# Fitting a nanobody to acylphosphatase

A phenylalanine sits on a strand of bacterial acylphosphatase, offering a binder its flat, oily ring, with an isoleucine and a glutamate nearby. Here we follow a nanobody as mutations reshape its fit to that patch. Every structure and outcome is a computed prediction, untested by experiment.

The target: MPGRVRKRFIISGIVQGVGFRYYALKTALRFNIVGKVANASDESVIVEAEGMPEQVEEFSVFLRKGPLGSFVENVEEKDIEVTGENGFRIVSHMDM

The starting nanobody: QVQLVESGGGLVQAGGSLRLSCGASGTLSRFLLLGWYRQASGKQRELVASITNSGRPRYADSVKGRFTISRDNAKNTVYLQMNSLKPEDTAVYYCKAGYKPGGEQYEYWGQGTQVTVSS

The two are predicted to dock like this:
């Protein structure tokens, strides 16, 4: 997938039980981002986002903002290998 | 705007206890998230504990079972009860408050209070 990037975001704060995963899904659709989002056992939200670099950057800006009921305390980013998957989905578990 | 003032730090023997307080000024009853961070000499500032406006706490693994965060919205105060203190807990402890008016996040920090745990 030439020119595409994939990033893992680990989002902490008031981020579970506030609609964050659905917010990520809607935002991903808006910016043509594929990947997945899960709640983690440490009360963070983990997102993997794949797309064109500018679109992934725009997506990350929205993750840092979060939905109205959230408060984003920190966002860790890591570049990871592009997978070429289709769509964006909410999953029950993210392999770390 | 918002001022945060920590108190309760000091020198304590290993195994002892301290209670930190963070008093707030202004309109802090609307805080979404209050927390304690610490920074040991030569290290990066790290989260110790945080608590939501609904009272739900979160703790760093290194302090779980030993530290308790609580808040008193009527007094605009957040507390950190530190039990079973270890020399590794030696650090400057900072209070942090966050709120999100109109969807924009604001974070406020106190000046810090030194905690020193001797063996």
């Amino acid at each position: 997938m030439p020119g595409r990037v994939r990033k893992r975001f680990i989002i902490s704060g008031i981020v579970q039980g506030v609609g964050f995963r659905y917010y990520a899904l809607k935002t991903a659709l808006r910016f043509n981002i594929v990947g997945k989002v899960a709640n983690a056992s440490d009360e963070s939200v983990i997102v993997e986002a794949e797309g064109m670099p500018e679109q992934v950057e725009e997506f990350s800006v929205f993750l840092r903002k979060g939905p109205l009921g959230s408060f984003v305390e920190n966002v860790e980013e890591k570049d990871i290998e592009v997978t070429g998957e289709n769509g964006f989905r909410i999953v029950s578990h993210m392999d770390m | 705007q918002v001022q945060l003032v920590e108190s309760g730090g000091g020198l304590v023997q290993a195994g002892g206890s301290l209670r930190l307080s963070c008093g707030a000024s202004g309109t802090l009853s609307r805080f979404l998230l209050l927390g304690w961070y610490r920074q040991a000499s030569g290290k990066q500032r790290e989260l110790v504990a945080s608590i939501t406006n609904s009272g739900r706490p979160r703790y760093a693994d290194s302090v779980k079972g030993r530290f308790t965060i609580s808040r008193d919205n009527a007094k605009n105060t957040v507390y950190l009860q530190m039990n079973s203190l270890k020399p590794e807990d030696t650090a400057v402890y900072y209070c942090k408050a966050g709120y999100k008016p109109g969807g924009e996040q604001y974070e406020y920090w106190g000046q810090g209070t030194q905690v020193t745990v001797s063996s």

Numbering runs sequentially along each chain, not by an antibody scheme. All mutations are in the nanobody, whose binding loops are CDR1, CDR2 and CDR3. Each mutant is made from the current lead, the best design so far, and compared with it.

## Mutant 1

Leucine 32 goes to glutamate, proline 57 to threonine and glutamine 105 to tyrosine. Leu32 and Gln105 rest against target Phe71, Gln105 also hydrogen-bonds to the backbone of target Val72, and Pro57 has no lasting contact.

The binder is now predicted to bind less readily, so the starting design stays. No reliable pose emerges to explain why.

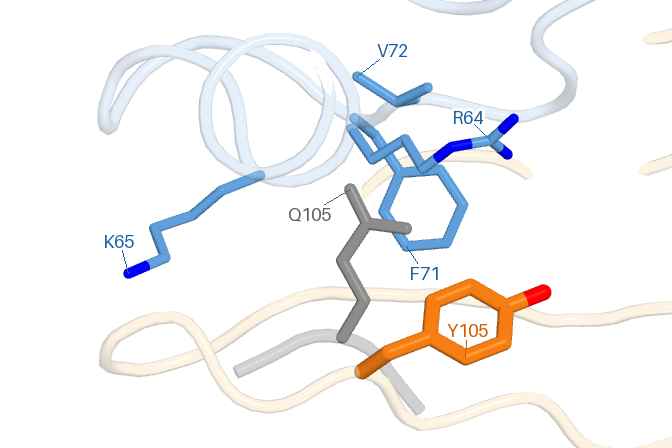
Glutamine 105 to tyrosine, overlaid on the earlier pose, with the old side chain gray, the new one orange, and target Arg64, Lys65, Phe71 and Val72 blue. Each close-up shows one of several predicted models, with close polar atoms joined by dashes; a bond that most other predictions lack is treated as absent in the text.

## Mutant 2

Threonine 52, which touches target Ile14 from CDR2, goes to tyrosine. Proline 101, without a steady contact in CDR3, goes to isoleucine.

Against the current lead, this mutant ranks far higher for predicted binding, and both mutations carry forward. Tyr52 covers target Gly13 and Ile14 and hydrogen-bonds to target Glu73, as binder Ser50 now does too. Ile101 finds no partner, so the likelier contributor is tyrosine, whose ring and hydroxyl suit this partly oily, partly charged surface.

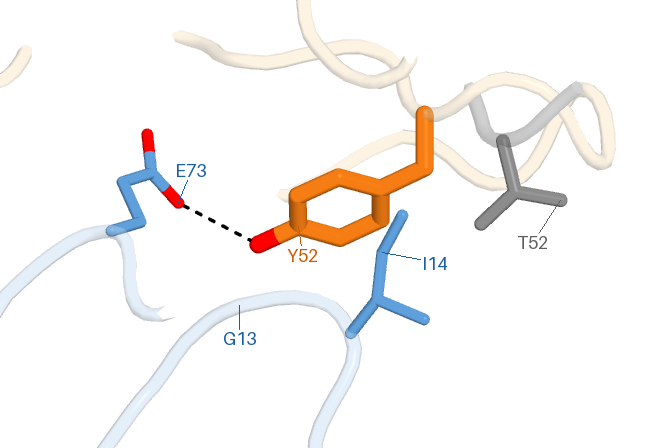
Threonine 52 to tyrosine, beside target Gly13, Ile14 and Glu73.

## Mutant 3

Serine 29 goes to alanine, leucine 32 to glutamate and tyrosine 99 to arginine. Leu32 leans on target Phe71, Tyr99 grazes it, and Ser29 has no regular partner.

The model predicts improved binding, making this the current lead. Glu32 lies against both target Ile14 and Phe71, while Ala29 and Arg99 add no contacts and binder Tyr37 loses its hydrogen bond to target Glu73. Glutamate's longer reach may help, though its effect is not isolated.

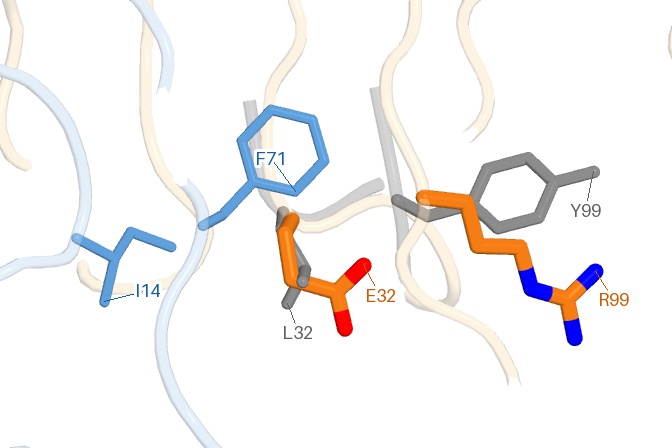
Leucine 32 to glutamate and tyrosine 99 to arginine, with target Ile14 and Phe71.

## Mutant 4

Proline 57 goes to threonine, glutamine 105 to tyrosine and tyrosine 106 to glutamine. Only Gln105 steadily engages the target, at Phe71 and Val72.

With these mutations, the modelled complex seems far more loosely bound, and the lead stands. Losing glutamine's backbone hydrogen bond could matter, but the pose is too uncertain to tell.

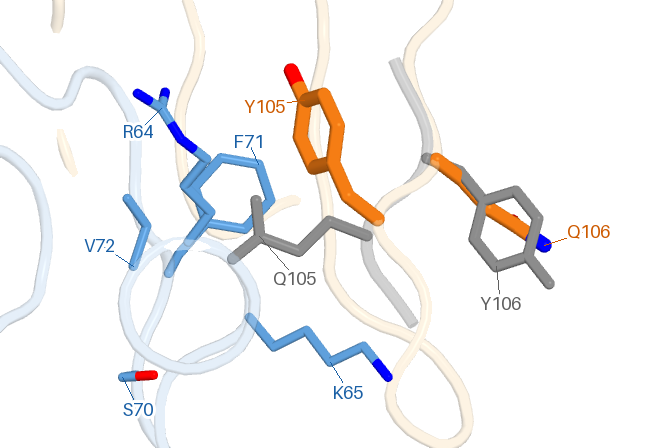
Glutamine 105 to tyrosine and tyrosine 106 to glutamine, overlaid on the earlier pose near target Lys65, Phe71 and Val72.

## Mutant 5

Leucine 33 goes to glutamate, tyrosine 52 to arginine and glycine 98 to alanine. Leu33 contacts target Phe71 and Glu73, Tyr52 spans target Gly13, Ile14 and Glu73, and Gly98 skims the phenylalanine.

The binder is now expected to bind much less readily and is dropped. It has no dependable pose, but a new negative charge beside target Glu73 is a plausible liability.

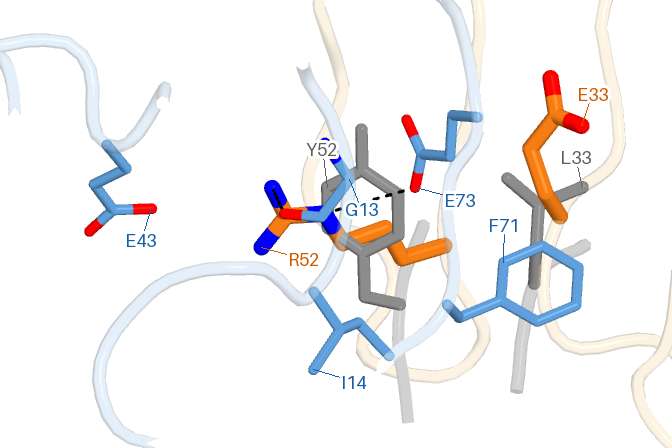
Tyrosine 52 to arginine and leucine 33 to glutamate, among target Ile14, Glu43, Phe71 and Glu73.

## Mutant 6

Serine 50, hydrogen-bonded to target Glu73, goes to glycine. Arginine 99, at the fringe of target Phe71, goes to leucine.

Compared with the current lead, this mutant ranks far lower for predicted binding and cannot be placed reliably. Glycine removes the bonding hydroxyl and loosens the backbone, either of which might contribute.

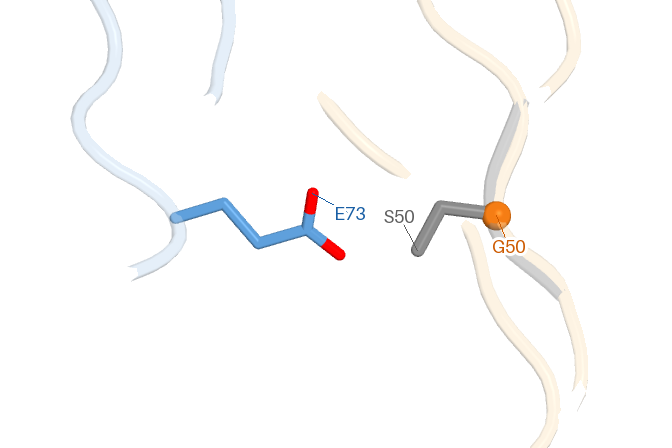
Serine 50 to glycine, overlaid on the earlier pose beside target Glu73.

## Mutant 7

Proline 57 goes to threonine and glutamine 105 to tyrosine, this time by themselves. Pro57 has no steady partner, while Gln105 meets target Phe71 and Val72.

The prediction is greatly impaired binding, with no settled pose, so neither is kept. Mutant 4's decline evidently does not require the mutation at position 106.

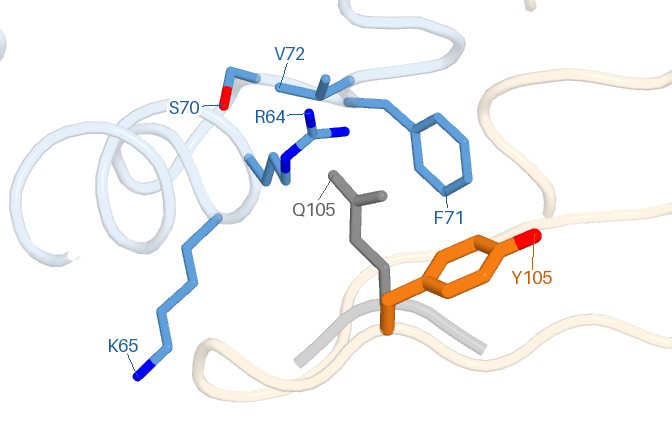
Glutamine 105 to tyrosine, overlaid on the earlier pose near target Lys65, Ser70, Phe71 and Val72.

## Mutant 8

Glutamine 105, bonded to the backbone of target Val72, goes to tyrosine. Its unengaged neighbour, tyrosine 106, goes to glutamine.

With this pair, the computed complex seems more loosely bound, and the lead holds. The nanobody shifts, setting Tyr105 against target Ile14, Gly69 and Phe71 without the backbone bond, while Tyr52 leaves target Ile14. The loss is milder than in mutant 4, suggesting that Thr57 is a burden there.

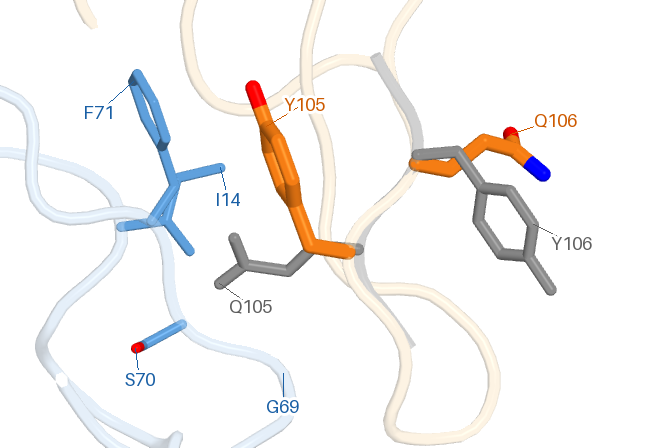
Glutamine 105 to tyrosine and tyrosine 106 to glutamine, with the old binder overlaid on the new pose near target Ile14, Gly69 and Phe71.

## Mutant 9

Arginine 99 goes to tyrosine, lysine 100 to phenylalanine and glutamine 105 to arginine. Arg99 and Gln105 border target Phe71. Lys100 hydrogen-bonds to the backbone of target Lys65, Pro67 and Ser70, where a helix gives way to a loop.

The binder is now predicted to bind far less readily and is set aside. Its pose is unresolved, but backbone carbonyls at a helix end generally welcome lysine's positive amine, which phenylalanine lacks.

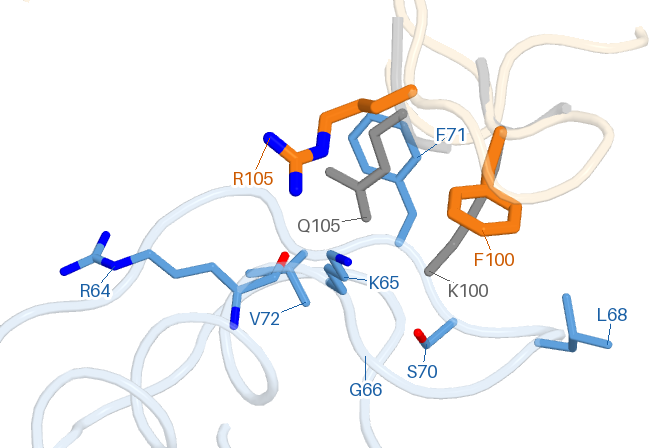
Glutamine 105 to arginine and lysine 100 to phenylalanine, overlaid on the earlier pose near target Lys65, Ser70 and Val72.

## Mutant 10

Tyrosine 52 goes to serine and lysine 100 to arginine. Tyr52 bridges target Ile14 and Glu73, and Lys100 holds the target's helix end.

Benchmarked against the current lead, the pair ranks far lower for predicted binding and yields no trustworthy pose. Serine may be too short to bridge, or arginine's broad tip may fit poorly despite keeping the charge.

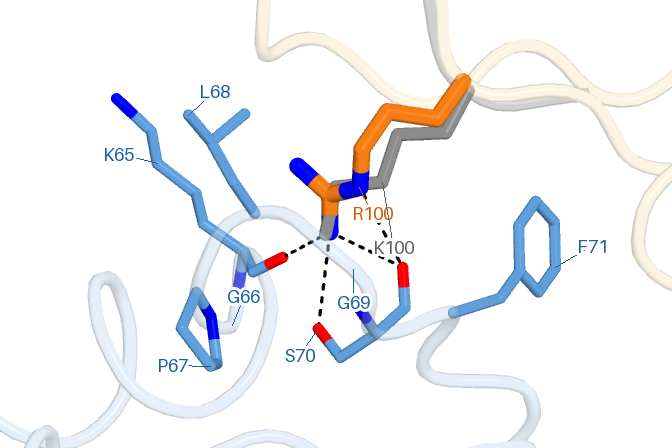
Lysine 100 to arginine, beside target Lys65, Pro67 and Ser70.

## Mutant 11

Serine 50 goes to aspartate, glycine 98 to glutamate and glutamine 105 to histidine. Ser50 bonds to target Glu73, Gly98 brushes target Phe71, and Gln105 bonds to target Val72.

The model reports severely impaired binding, leaving the lead unchanged. Placement is uncertain, though target Glu73 could repel the added acids.

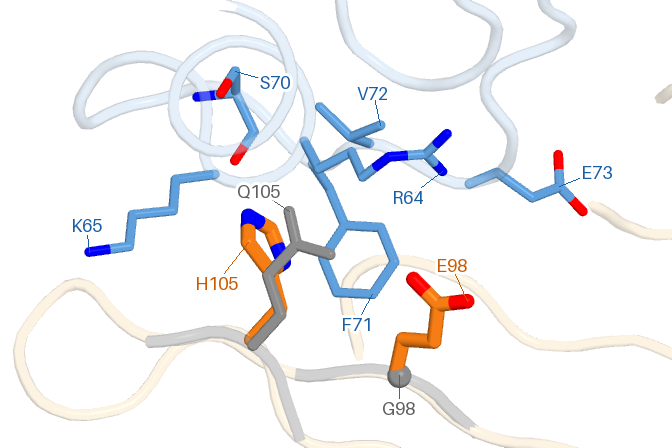
Glutamine 105 to histidine and glycine 98 to glutamate, overlaid on the earlier pose near target Phe71, Val72 and Glu73.

## Mutant 12

Glutamate 32 goes to arginine, arginine 58 to tyrosine and lysine 100 to phenylalanine. Glu32 touches target Ile14 and Phe71, Arg58 forms a salt bridge with target Glu73, and Lys100 grips the target's backbone.

With these three, the predicted complex seems much more loosely bound and lacks a clear arrangement. Trading two well-partnered positive charges for neutral rings probably contributes.

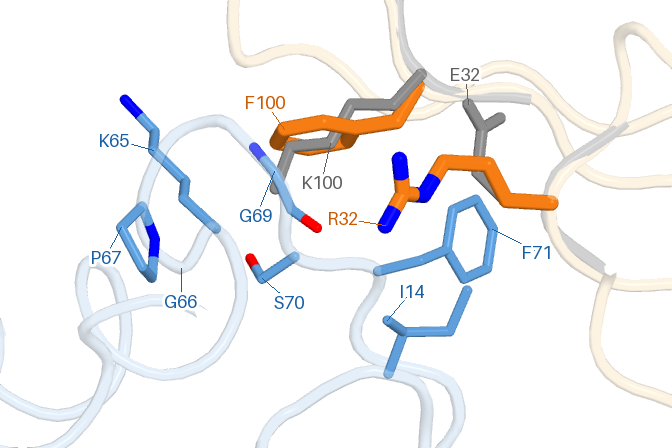
Lysine 100 to phenylalanine and glutamate 32 to arginine, overlaid on the earlier pose near target Ile14, Lys65, Pro67 and Phe71.

## Mutant 13

Glutamate 32 goes to aspartate, leucine 33 to tyrosine and glycine 98 to threonine. All three adjoin target Phe71, the glycine only faintly.

The binder is now expected to bind far less readily, and the lead remains. With no convincing pose, crowding around the target's ring is only a guess.

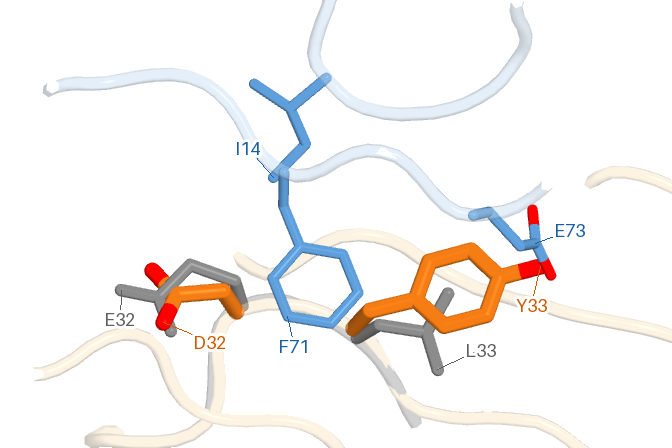
Leucine 33 to tyrosine and glutamate 32 to aspartate, overlaid on the earlier pose near target Ile14, Phe71 and Glu73.

## Mutant 14

Asparagine 53 goes to isoleucine, glycine 98 to tryptophan and arginine 99 to leucine. Asn53 grazes target Ile14, and the others just reach target Phe71.

Next to the current lead, this mutant ranks far lower for computed binding, with its position undetermined. Such light contacts do not explain the loss, although tryptophan may not fit where glycine sits.

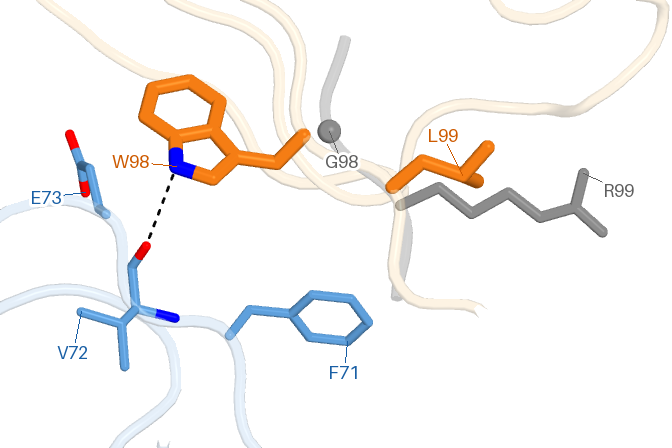
Glycine 98 to tryptophan and arginine 99 to leucine, beside target Phe71, Val72 and Glu73.

## Mutant 15

Glutamate 32, lying against target Ile14 and Phe71, goes to glutamine. Tyrosine 52, covering target Gly13, Ile14 and Glu73, returns to threonine.

The model points to impaired binding, so neither is kept. Gln32 only skims its partners, and Thr52 retains just target Ile14. Binder Arg56 also loses a hydrogen bond to the backbone of target Gly13. Thinner coverage is the likely cause, with the blame hard to divide.

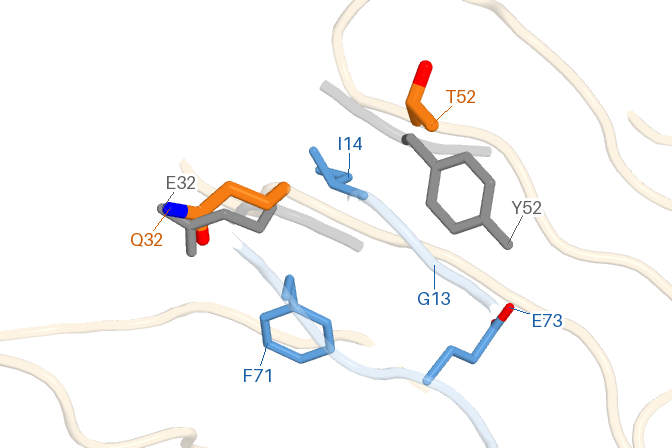
Tyrosine 52 to threonine and glutamate 32 to glutamine, with target Gly13, Ile14, Phe71 and Glu73.

## Mutant 16

Serine 54 goes to threonine, proline 57 to threonine and glutamine 105 to tyrosine. Ser54 and Pro57 have no lasting contacts, while Gln105 meets target Phe71 and Val72.

With this trio, the modelled complex seems more tightly bound, and the mutant becomes the current lead. Thr54 settles against target Ile14, while Thr57 stays unengaged. Tyr105 lies along target Lys65, Phe71 and Val72, hydrogen-bonding to the lysine and valine backbones, and binder Lys100 gains contact with target Phe71.

Only Thr54 separates this design from mutant 7, so it makes the difference in this setting. Its extra methyl group may steady a pose in which Tyr105 fits.

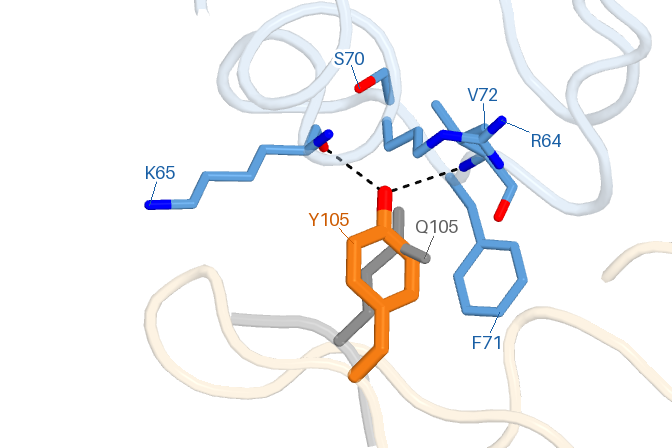
Glutamine 105 to tyrosine, beside target Lys65, Phe71 and Val72.

## Mutant 17

Asparagine 53 goes to isoleucine, arginine 58 to proline and arginine 99 to tryptophan. Arg58 touches target Ser12 and pairs with target Glu73, while Asn53 and Arg99 brush target Ile14 and Phe71, respectively.

The binder is now predicted to bind much less readily and is discarded. No firm pose appears, but proline cannot form the salt bridge and may distort CDR2.

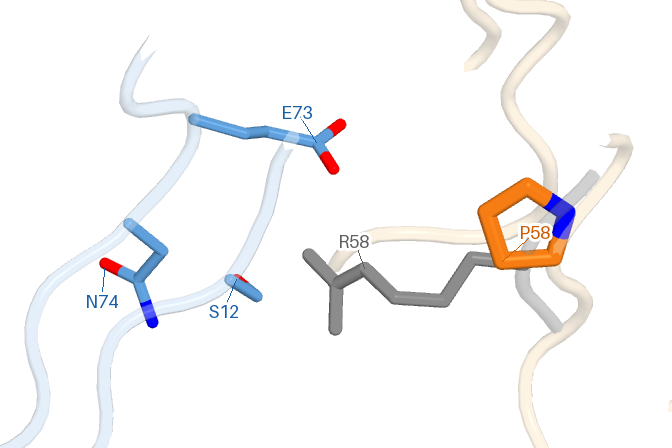
Arginine 58 to proline, near target Ser12, Glu73 and Asn74.

## Mutant 18

Glycine 98, at the edge of target Phe71, goes to aspartate. Tyrosine 105, stretched along target Lys65, Phe71 and Val72, goes to glutamate.

Set against the current lead, this mutant ranks far lower for predicted binding and has no credible placement. Losing the ring and putting charges beside an oily patch could both be costly.

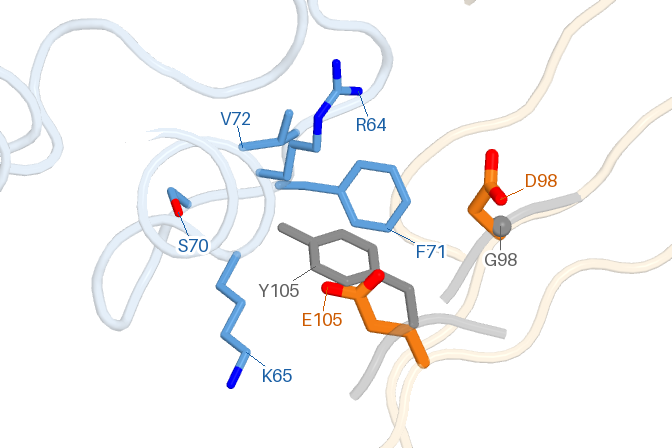
Tyrosine 105 to glutamate and glycine 98 to aspartate, overlaid on the earlier pose near target Lys65, Phe71 and Val72.

## What this target wants

The best design is mutant 16, which also inherits the mutations of mutants 2 and 3. Its predicted binding ranks far above the start, and its modelled interface is moderately confident.

Its sequence: QVQLVESGGGLVQAGGSLRLSCGASGTLARFELLGWYRQASGKQRELVASIYNTGRTRYADSVKGRFTISRDNAKNTVYLQMNSLKPEDTAVYYCKAGRKIGGEYYEYWGQGTQVTVSS

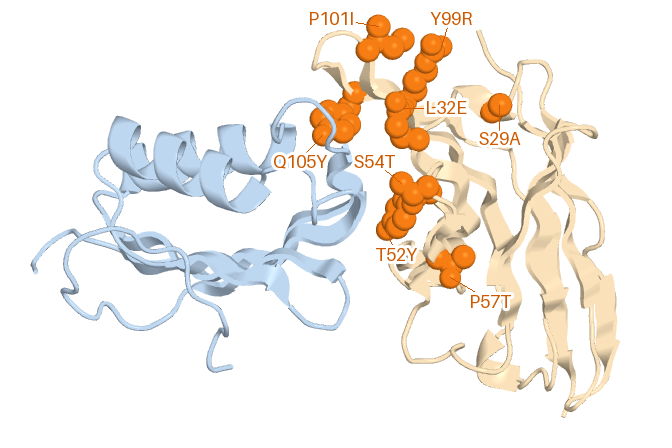
The whole final complex, with the target pale blue, the binder pale orange and side chains that differ from the start as orange spheres.

Around target Phe71 and Ile14, the predictions favor close nonpolar contact, supplied by binder Leu33, Tyr52, Thr54 and probably the carbon stem of Glu32. At target Glu73, they favor hydrogen-bond donors and a positive charge: the hydroxyls of binder Tyr37, Ser50 and Tyr52, plus Arg58. For the target's backbone from Lys65 to Val72, they favor lysine at binder position 100 and a neutral hydrogen-bonding side chain at 105, either glutamine or, when Thr54 accompanies it, tyrosine.

The predictions disfavor designs that put acids at binder positions 33 or 50, enlarge Gly98, or replace Tyr52, Arg58 or Lys100. Those mutations all arrive in combinations, so each warning is an inference, and a mutation that scores poorly in one design may still suit another.